Side-chain swaps in a nanobody against the MnmE G domain

The target is the TrmE-type G domain of MnmE, a tRNA modification GTPase from Leptospira biflexa serovar Patoc. The site is a largely helical surface, with adjoining loops, that mixes charged and hydrophobic side chains. The binder is a nanobody of 118 residues.

Target sequence: QSTVVLYGEPNTGKSSLMNLLIGKDRSIISDVPGTTRDYIAEELSLDGIPIRLVDTAGIRDTTDNIEQMGIERSKREADSANVKLFLIDTSLPFEKQSFLLKHKDRLFGSLIVANKIDSKHPSWHTESIHDIQEEFQLTISEISCKTKQGIPELLELLKSKLT

Starting binder sequence: EVQLVESGGGVVQPGGSLRLSCAASGFTDISGAPYWYRQAAGIERELIATILRRGNTLYVDSVKGRFTISRDNSENTMYLQMNSLRAEDTGLYYCARPSEGNPRNLYWGQGTLVTVSS

Predicted structure:
């Protein structure tokens, strides 16, 4: 079973993308270690490929040892994922994508999902994304969860990275 | 021999400014993005700013609006203009650049110390 991890700031369309990937094809719901509402995983089939789709919310510091152990397990699962997706919101200016710096070491070979291309910010340029693509040797998929533009291409790309 | 040499660190009062420089030498191709990192005592180095090949800049939230990264390609030098400095900006500041053969590997400078005294 392959794991796909989805990173993204709130309101980038992360839940919408999760729902599009899950669709009506979800076969089971499994428990995910970590126990917080900030960590969601679903099991589904992508063209016969069984995958575990993991949504990583922001990780918060805690003094509760049980909660801390769950957070560390969530970090380990995300770091070992077969595919890492970084969801960005193109309706915001490029400089608002600063969360990518927190994940610099994870960006190499990952997939950036540039969402909301139906409402791109005026200061957003495709060349800005290409700068990141070249720097980290990653792939970019441009989509709109709202209009479904780019979703079939994203699904094919995911399938190719999982085989 | 590849070298990165930082300079410009020092002691400054809160609200003050410093300009850091990072001179690069020995590179055949410096097309990869340079980075500024900082390290406070007892903490892992933190990437704080980069300027990408086409001039796009990214900053972590804690320095955005106060720090400006820039470069001068004719001298293979990059800069970090630090304004409105705060006590939490105290630390050792490093420049880094990706190696030509493997961009995951970084060359590092020795660091320059910035102390913001309150």
């Amino acid at each position: 079973q392959s794991t796909v991890v989805l990173y993204g700031e709130p309101n980038t369309g992360k839940s919408s993308l999760m729902n599009l990937l899950i669709g009506k094809d979800r076969s089971i719901i499994s428990d995910v270690p970590g126990t917080t509402r900030d960590y969601i995983a679903e099991e589904l089939s992508l063209d016969g490929i069984p995958i575990r789709l993991v949504d990583t919310a922001g990780i918060r510091d805690t003094t509760d040892n049980i909660e801390q152990m769950g957070i560390e397990r969530s970090k380990r699962e995300a770091d070992s994922a077969n595919v890492k997706l970084f969801l960005i919101d193109t309706s915001l200016p490029f400089e608002k994508q600063s969360f990518l710096l927190k994940h610099k070491d994870r960006l190499f070979g990952s997939l950036i999902v540039a969402n909301k291309i139906d409402s791109k910010h005026p200061s957003w340029h495709t060349e800005s994304i290409h700068d990141i693509q070249e720097e980290f040797q990653l792939t970019i998929s441009e989509i709109s969860c709202k209009t479904k533009q780019g979703i079939p291409e994203l699904l094919e790309l995911l399938k190719s990275k999982l085989t | 021999e590849v070298q990165l040499v930082e300079s410009g660190g020092g002691v400054v009062q809160p609200g003050g400014s410093l300009r850091l420089s990072c001179a690069a030498s020995g590179f055949t191709d410096i097309s990869g993005a340079p980075y500024w990192y900082r390290q406070a005592a007892g903490i892992e180095r933190e990437l704080i700013a980069t300027i990408l090949r086409r001039g796009n800049t990214l900053y972590v939230d804690s320095v955005k609006g106060r720090f400006t990264i820039s470069r001068d390609n004719s001298e293979n030098t990059m800069y970090l203009q630090m304004n409105s400095l705060r006590a939490e900006d105290t630390g050792l500041y490093y420049c880094a650049r990706p190696s030509e053969g493997n961009p995951r590997n970084l060359y590092w400078g020795q660091g320059t110390l910035v102390t913001v005294s309150s």

Residues are numbered sequentially along each chain, without an antibody numbering scheme. All structures and binding changes here come from a computational model, and none is measured. Each candidate is built from, and compared with, the best design so far, called the parent sequence.

Candidate 1. Here is the call for Y35W/L52K/R54H: predicted binding is sharply down. In the parent sequence, Tyr35 and Leu52 both contact target Glu135, while Arg54 forms salt bridges with target Asp131 and Glu134. The candidate cannot be placed reliably on the target, so its contacts are unknown and no single swap can be blamed. All three are discarded.

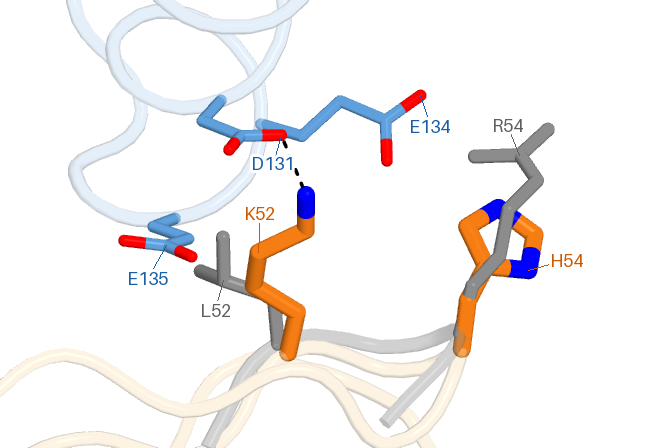
L52K and R54H near target Asp131, Glu134 and Glu135, with the old binder overlaid on the new pose, old side chains in gray, new ones in orange and target residues in blue. Throughout, dashed lines are the polar contacts of just the one model drawn; the text counts only contacts that most of the models share.

Candidate 2. Once R54F is in the sequence, affinity is expected to be about the same. Phenylalanine at this CDR2 position gives up the salt bridges but lies against target Glu127, His130 and Asp131 and keeps the backbone hydrogen bond to Asp131. The charge therefore seems dispensable, though the parent sequence retains Arg54.

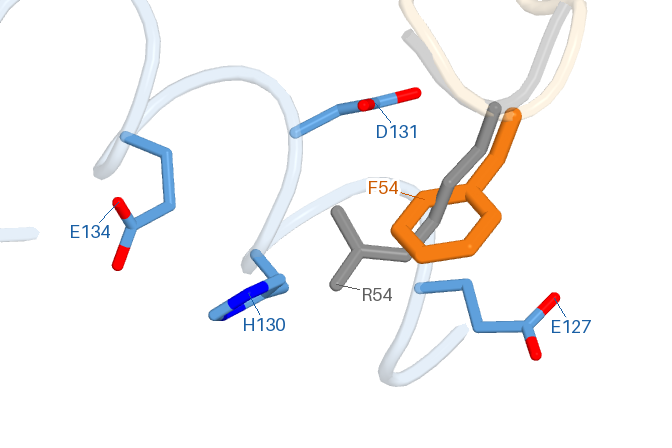
R54F beside target Glu127, His130, Asp131 and Glu134.

Candidate 3. As a variant of the parent sequence, L58G is predicted to be a far weaker binder. Leu58 in CDR2 rests against target Phe94, Gln97 and Leu101, whereas glycine only grazes Leu101. Binder residues Asn56, Val60 and Asp61 also lose contacts. Removing the side chain probably uncovers a hydrophobic patch and loosens its surroundings, and the swap is dropped.

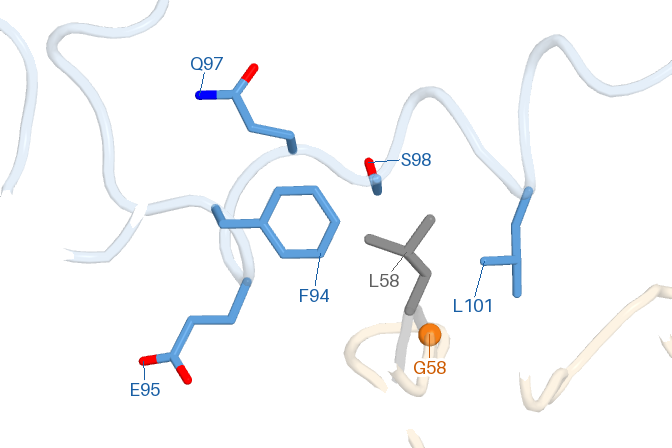
L58G with target Phe94, Gln97, Ser98 and Leu101.

Candidate 4. For R104Y, the call is that predicted binding is flat. Arg104 in CDR3 touches target Phe108. Tyrosine keeps that contact, reaches target Leu107 and Phe136, and hydrogen-bonds to the Phe136 backbone. Binder Arg54 and Asn56 meanwhile lose hydrogen bonds, which may offset the gains. The parent sequence stands.

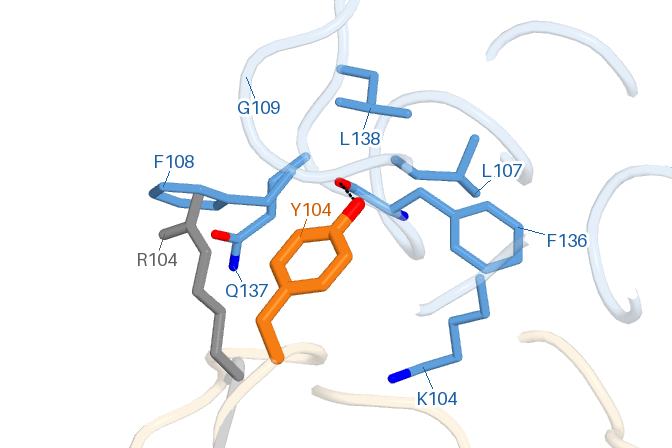
R104Y with target Leu107, Phe108, Phe136 and Gln137.

Candidate 5. With R53Y in place, modelled affinity is essentially unchanged. This CDR2 position trades a salt bridge with target Glu134 for a backbone hydrogen bond to Asp131, and binder Arg54 gains a salt bridge with target Glu127. The acidic helix appears to offer the loop alternative partners. Arg53 stays.

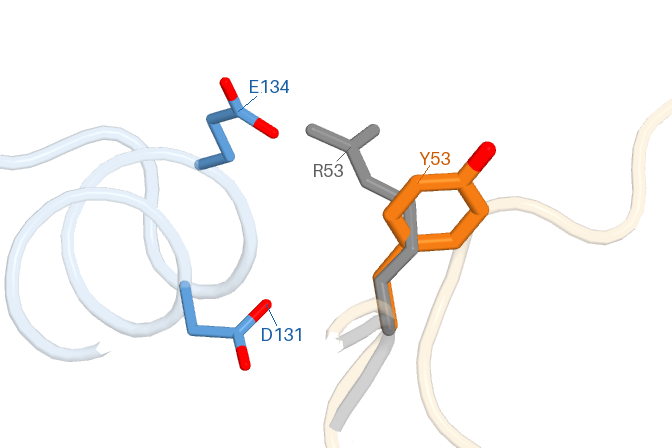
R53Y near target Asp131 and Glu134.

Candidate 6. The R104L variant is computed to bind about as well as the parent sequence. Leucine preserves the contact with target Phe108 and adds one with Asp105, while binder Ala33 and Arg53 each give up an interaction. A nonpolar chain apparently serves as well as arginine against the aromatic ring. The swap is not kept.

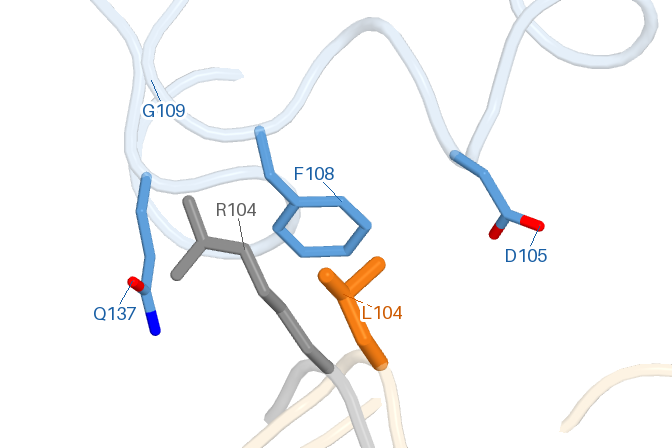
R104L beside target Asp105 and Phe108.

Candidate 7. Here is the call for L58H: modelled binding is far down. No dependable arrangement of the complex emerges, so there are no new contacts to read. A flat, polar imidazole plausibly makes a poor substitute for leucine against target Phe94 and Leu101. The parent sequence is unchanged.

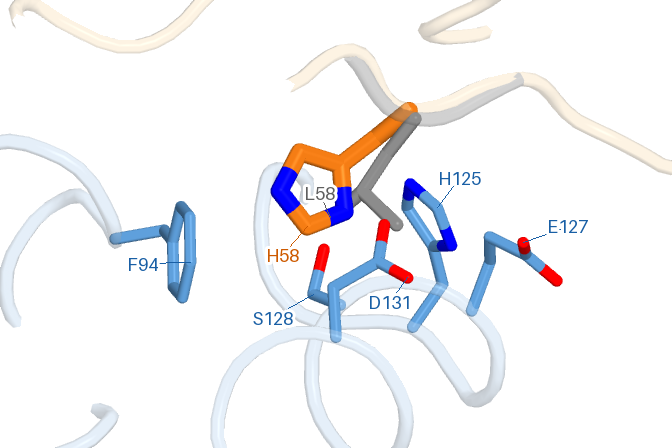
L58H, with the old binder overlaid on the new pose, and target Phe94, His125, Glu127, Ser128 and Asp131.

Candidate 8. Once P103K is in the sequence, predicted affinity is higher. Proline at this CDR3 position contacts only target Phe108. Lysine keeps that contact and extends to the acidic helix, forming a salt bridge with Glu135 and a hydrogen bond to the Glu134 backbone. The gain likely comes from one side chain spanning both parts of the site. P103K joins the parent sequence.

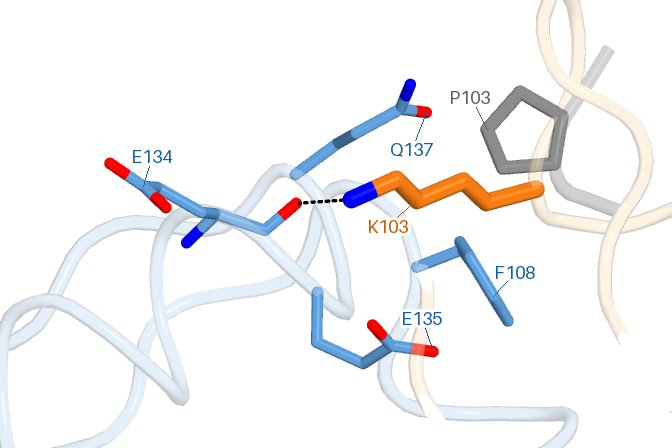
P103K with target Phe108, Glu134 and Glu135.

Candidate 9. As a variant of the new parent sequence, Y35D is expected to be a much weaker binder. Tyr35 in CDR1 lies along target Lys104 and hydrogen-bonds to target Glu135. Aspartate replaces these interactions with a salt bridge to Lys104. That ion pair seems poor compensation for the ring and its hydroxyl, and a negative charge near Glu135 may add a penalty. Tyr35 is retained.

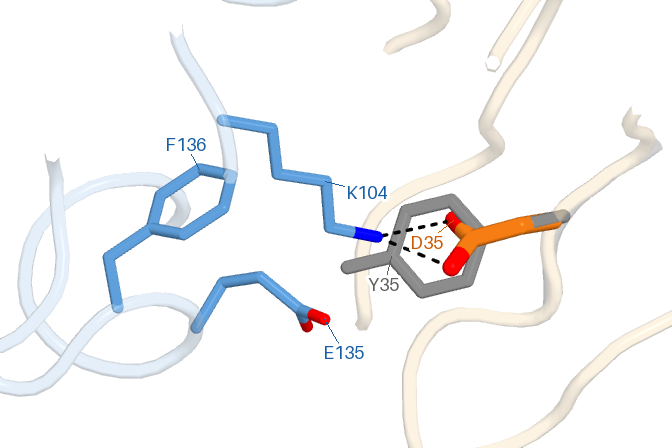
Y35D with target Lys104, Glu135 and Phe136.

Candidate 10. For P34V/L52F/N56S, the call is that computed binding is slightly up. In CDR2, Phe52 keeps leucine's contacts with target Asp131 and Glu135 and exchanges target Phe94 for Phe136. Ser56 preserves asparagine's hydrogen bonds to target Ser128 and Asp131 and adds a backbone hydrogen bond to Asp131. Position 34 in CDR1 has no lasting target contact before or after. Aromatic packing and a closer fit of the loop may both help, but the swaps cannot be credited separately. All three are carried forward.

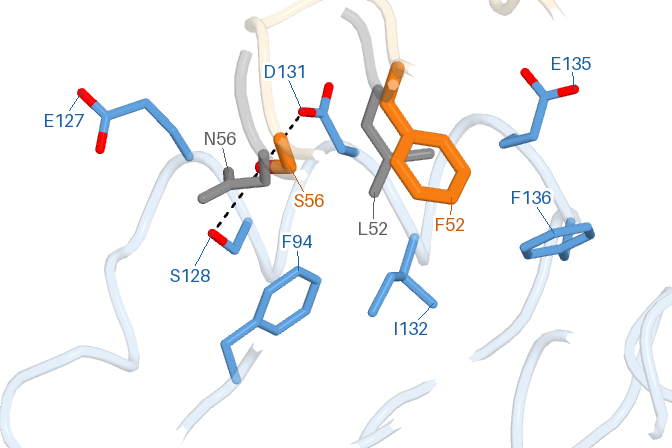
N56S and L52F with target Phe94, Ser128, Asp131, Glu135 and Phe136.

Candidate 11. With G32E in the sequence, expected affinity stays level. Neither glycine nor glutamate at this CDR1 position makes a persistent contact with the target, which probably explains why the added charge is tolerated. The parent sequence keeps Gly32.

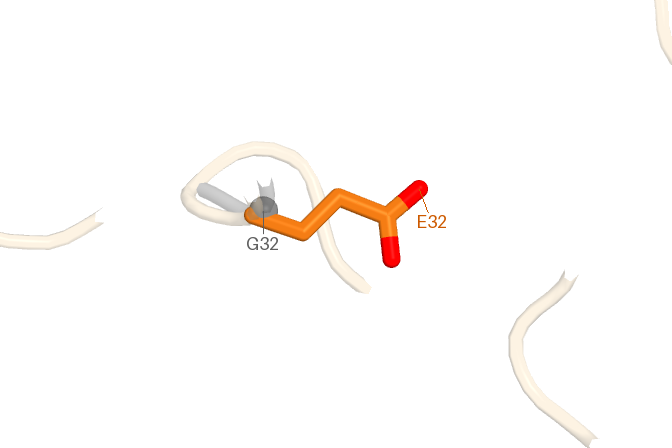
G32E, with no target residue near enough to be drawn.

Candidate 12. The R104E variant is predicted to be about as effective a binder as the parent sequence. Glutamate loses arginine's hydrogen bond to the backbone of target Phe108 but still leans on that residue. Tolerance of a full charge reversal suggests that charge matters little here. The swap is set aside.

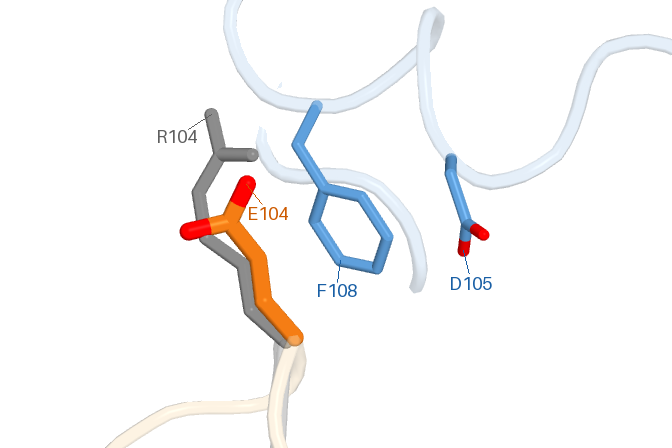
R104E near target Asp105 and Phe108.

Candidate 13. Here is the call for K103Y: predicted binding is flat. Tyrosine cannot form lysine's salt bridge with target Glu135, yet it contacts Phe108, Glu134 and Glu135. This refines the reading of candidate 8, since reaching the acidic helix may matter more than carrying a positive charge. Lys103 remains.

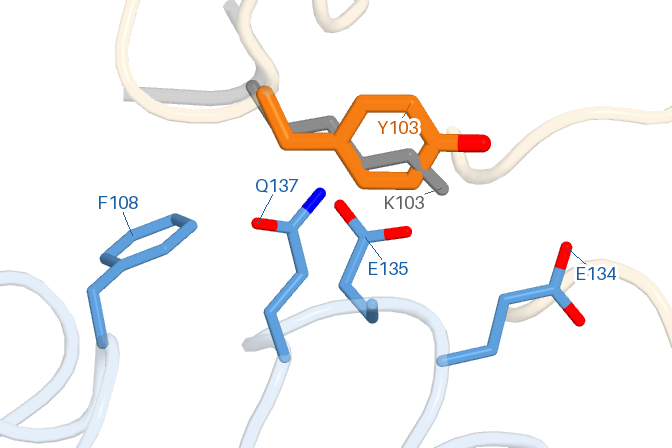
K103Y with target Phe108, Glu134 and Glu135.

Candidate 14. Once L58I is in the sequence, modelled affinity is higher. In the current parent sequence, leucine touches target Phe94, Glu95, Leu100 and Leu101, whereas isoleucine touches Phe94, Gln97 and Leu101. Nearby, binder Tyr59 gains a backbone-to-backbone hydrogen bond with target Glu95, and framework Lys64 gains a salt bridge to the same residue. The β-branched isomer may keep the hydrophobic patch covered while letting the strand settle against the target loop. L58I is adopted.

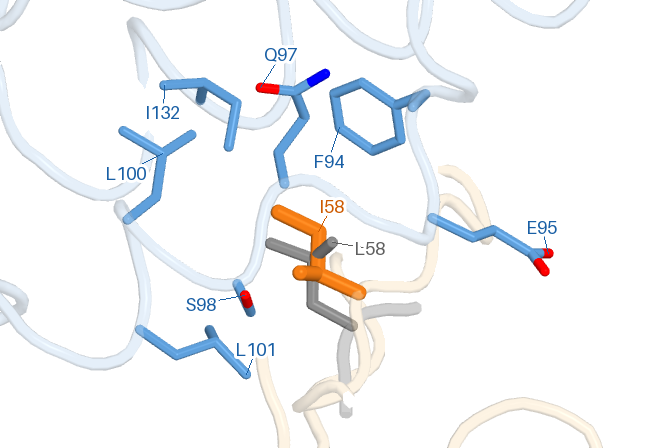
L58I with target Phe94, Glu95, Gln97, Leu100 and Leu101.

Candidate 15. As a variant of the parent sequence, R104M is computed to bind about equally well. Methionine, like arginine, simply rests on target Phe108, the contact shared by every residue tried at this position. Arg104 stays.

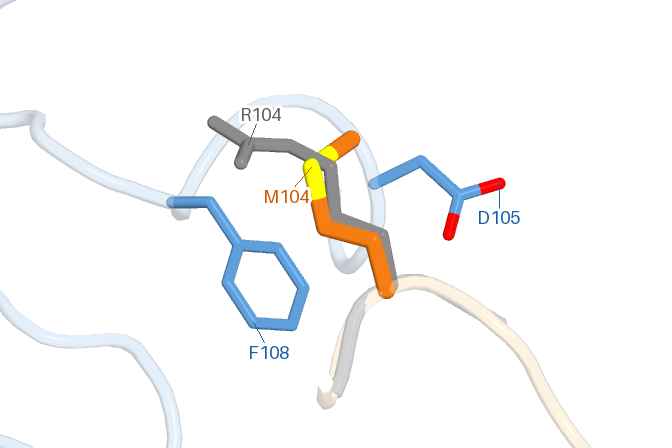
R104M beside target Asp105 and Phe108.

Candidate 16. For R54K, the call is that predicted binding holds steady. Lysine keeps the contacts with target Glu127 and Asp131, including the backbone hydrogen bond, but loses arginine's salt bridges and its contact with His130. Binder Lys103 picks up a salt bridge with target Glu134. As with R54F, the ion pairs at position 54 appear replaceable. The swap is not adopted.

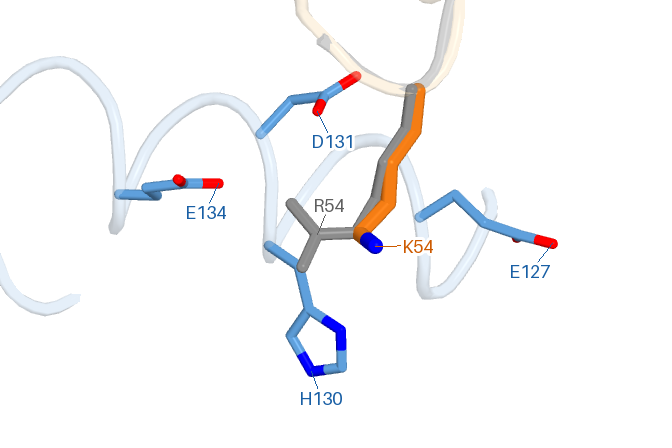
R54K with target Glu127, His130, Asp131 and Glu134.

The best design overall is candidate 14, which carries P34V/L52F/N56S/L58I/P103K. It is predicted to bind far better than the starting nanobody, and its interface is modelled with confidence.

Final binder sequence: EVQLVESGGGVVQPGGSLRLSCAASGFTDISGAVYWYRQAAGIERELIATIFRRGSTIYVDSVKGRFTISRDNSENTMYLQMNSLRAEDTGLYYCARPSEGNKRNLYWGQGTLVTVSS

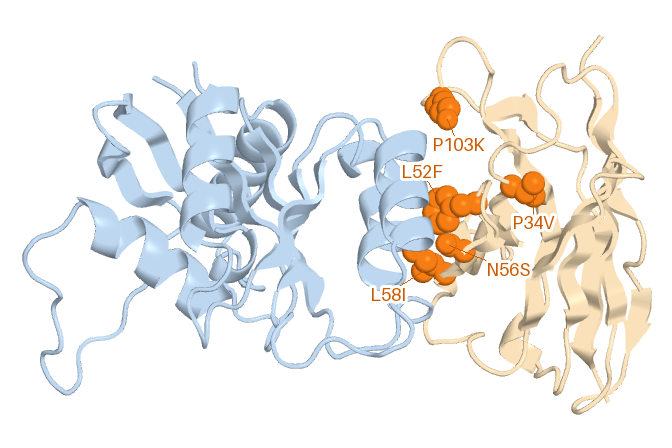
The whole final complex, with the target in pale blue, the binder in pale orange and the side chains that differ from the start as orange spheres.

The predictions favor a binder that covers the target's hydrophobic side chains and hydrogen-bonds to the acidic ones around them. Binder position 58 calls for a branched aliphatic residue against target Phe94 and Leu101, with isoleucine ahead of leucine. Binder position 35 favors tyrosine, which links target Lys104 and Glu135. Binder position 103 favors a side chain long enough to span target Phe108 and Glu135, such as lysine or tyrosine, over proline. Binder Phe52 and Ser56 appear to suit the helix around target Asp131, although their slight benefit is seen only jointly with Val34.

Binder positions 32, 53, 54 and 104 tolerate every single swap tried, and a salt bridge alone is a poor guide to predicted affinity. The changes to avoid are glycine or histidine at 58, aspartate at 35, and the combination Y35W/L52K/R54H.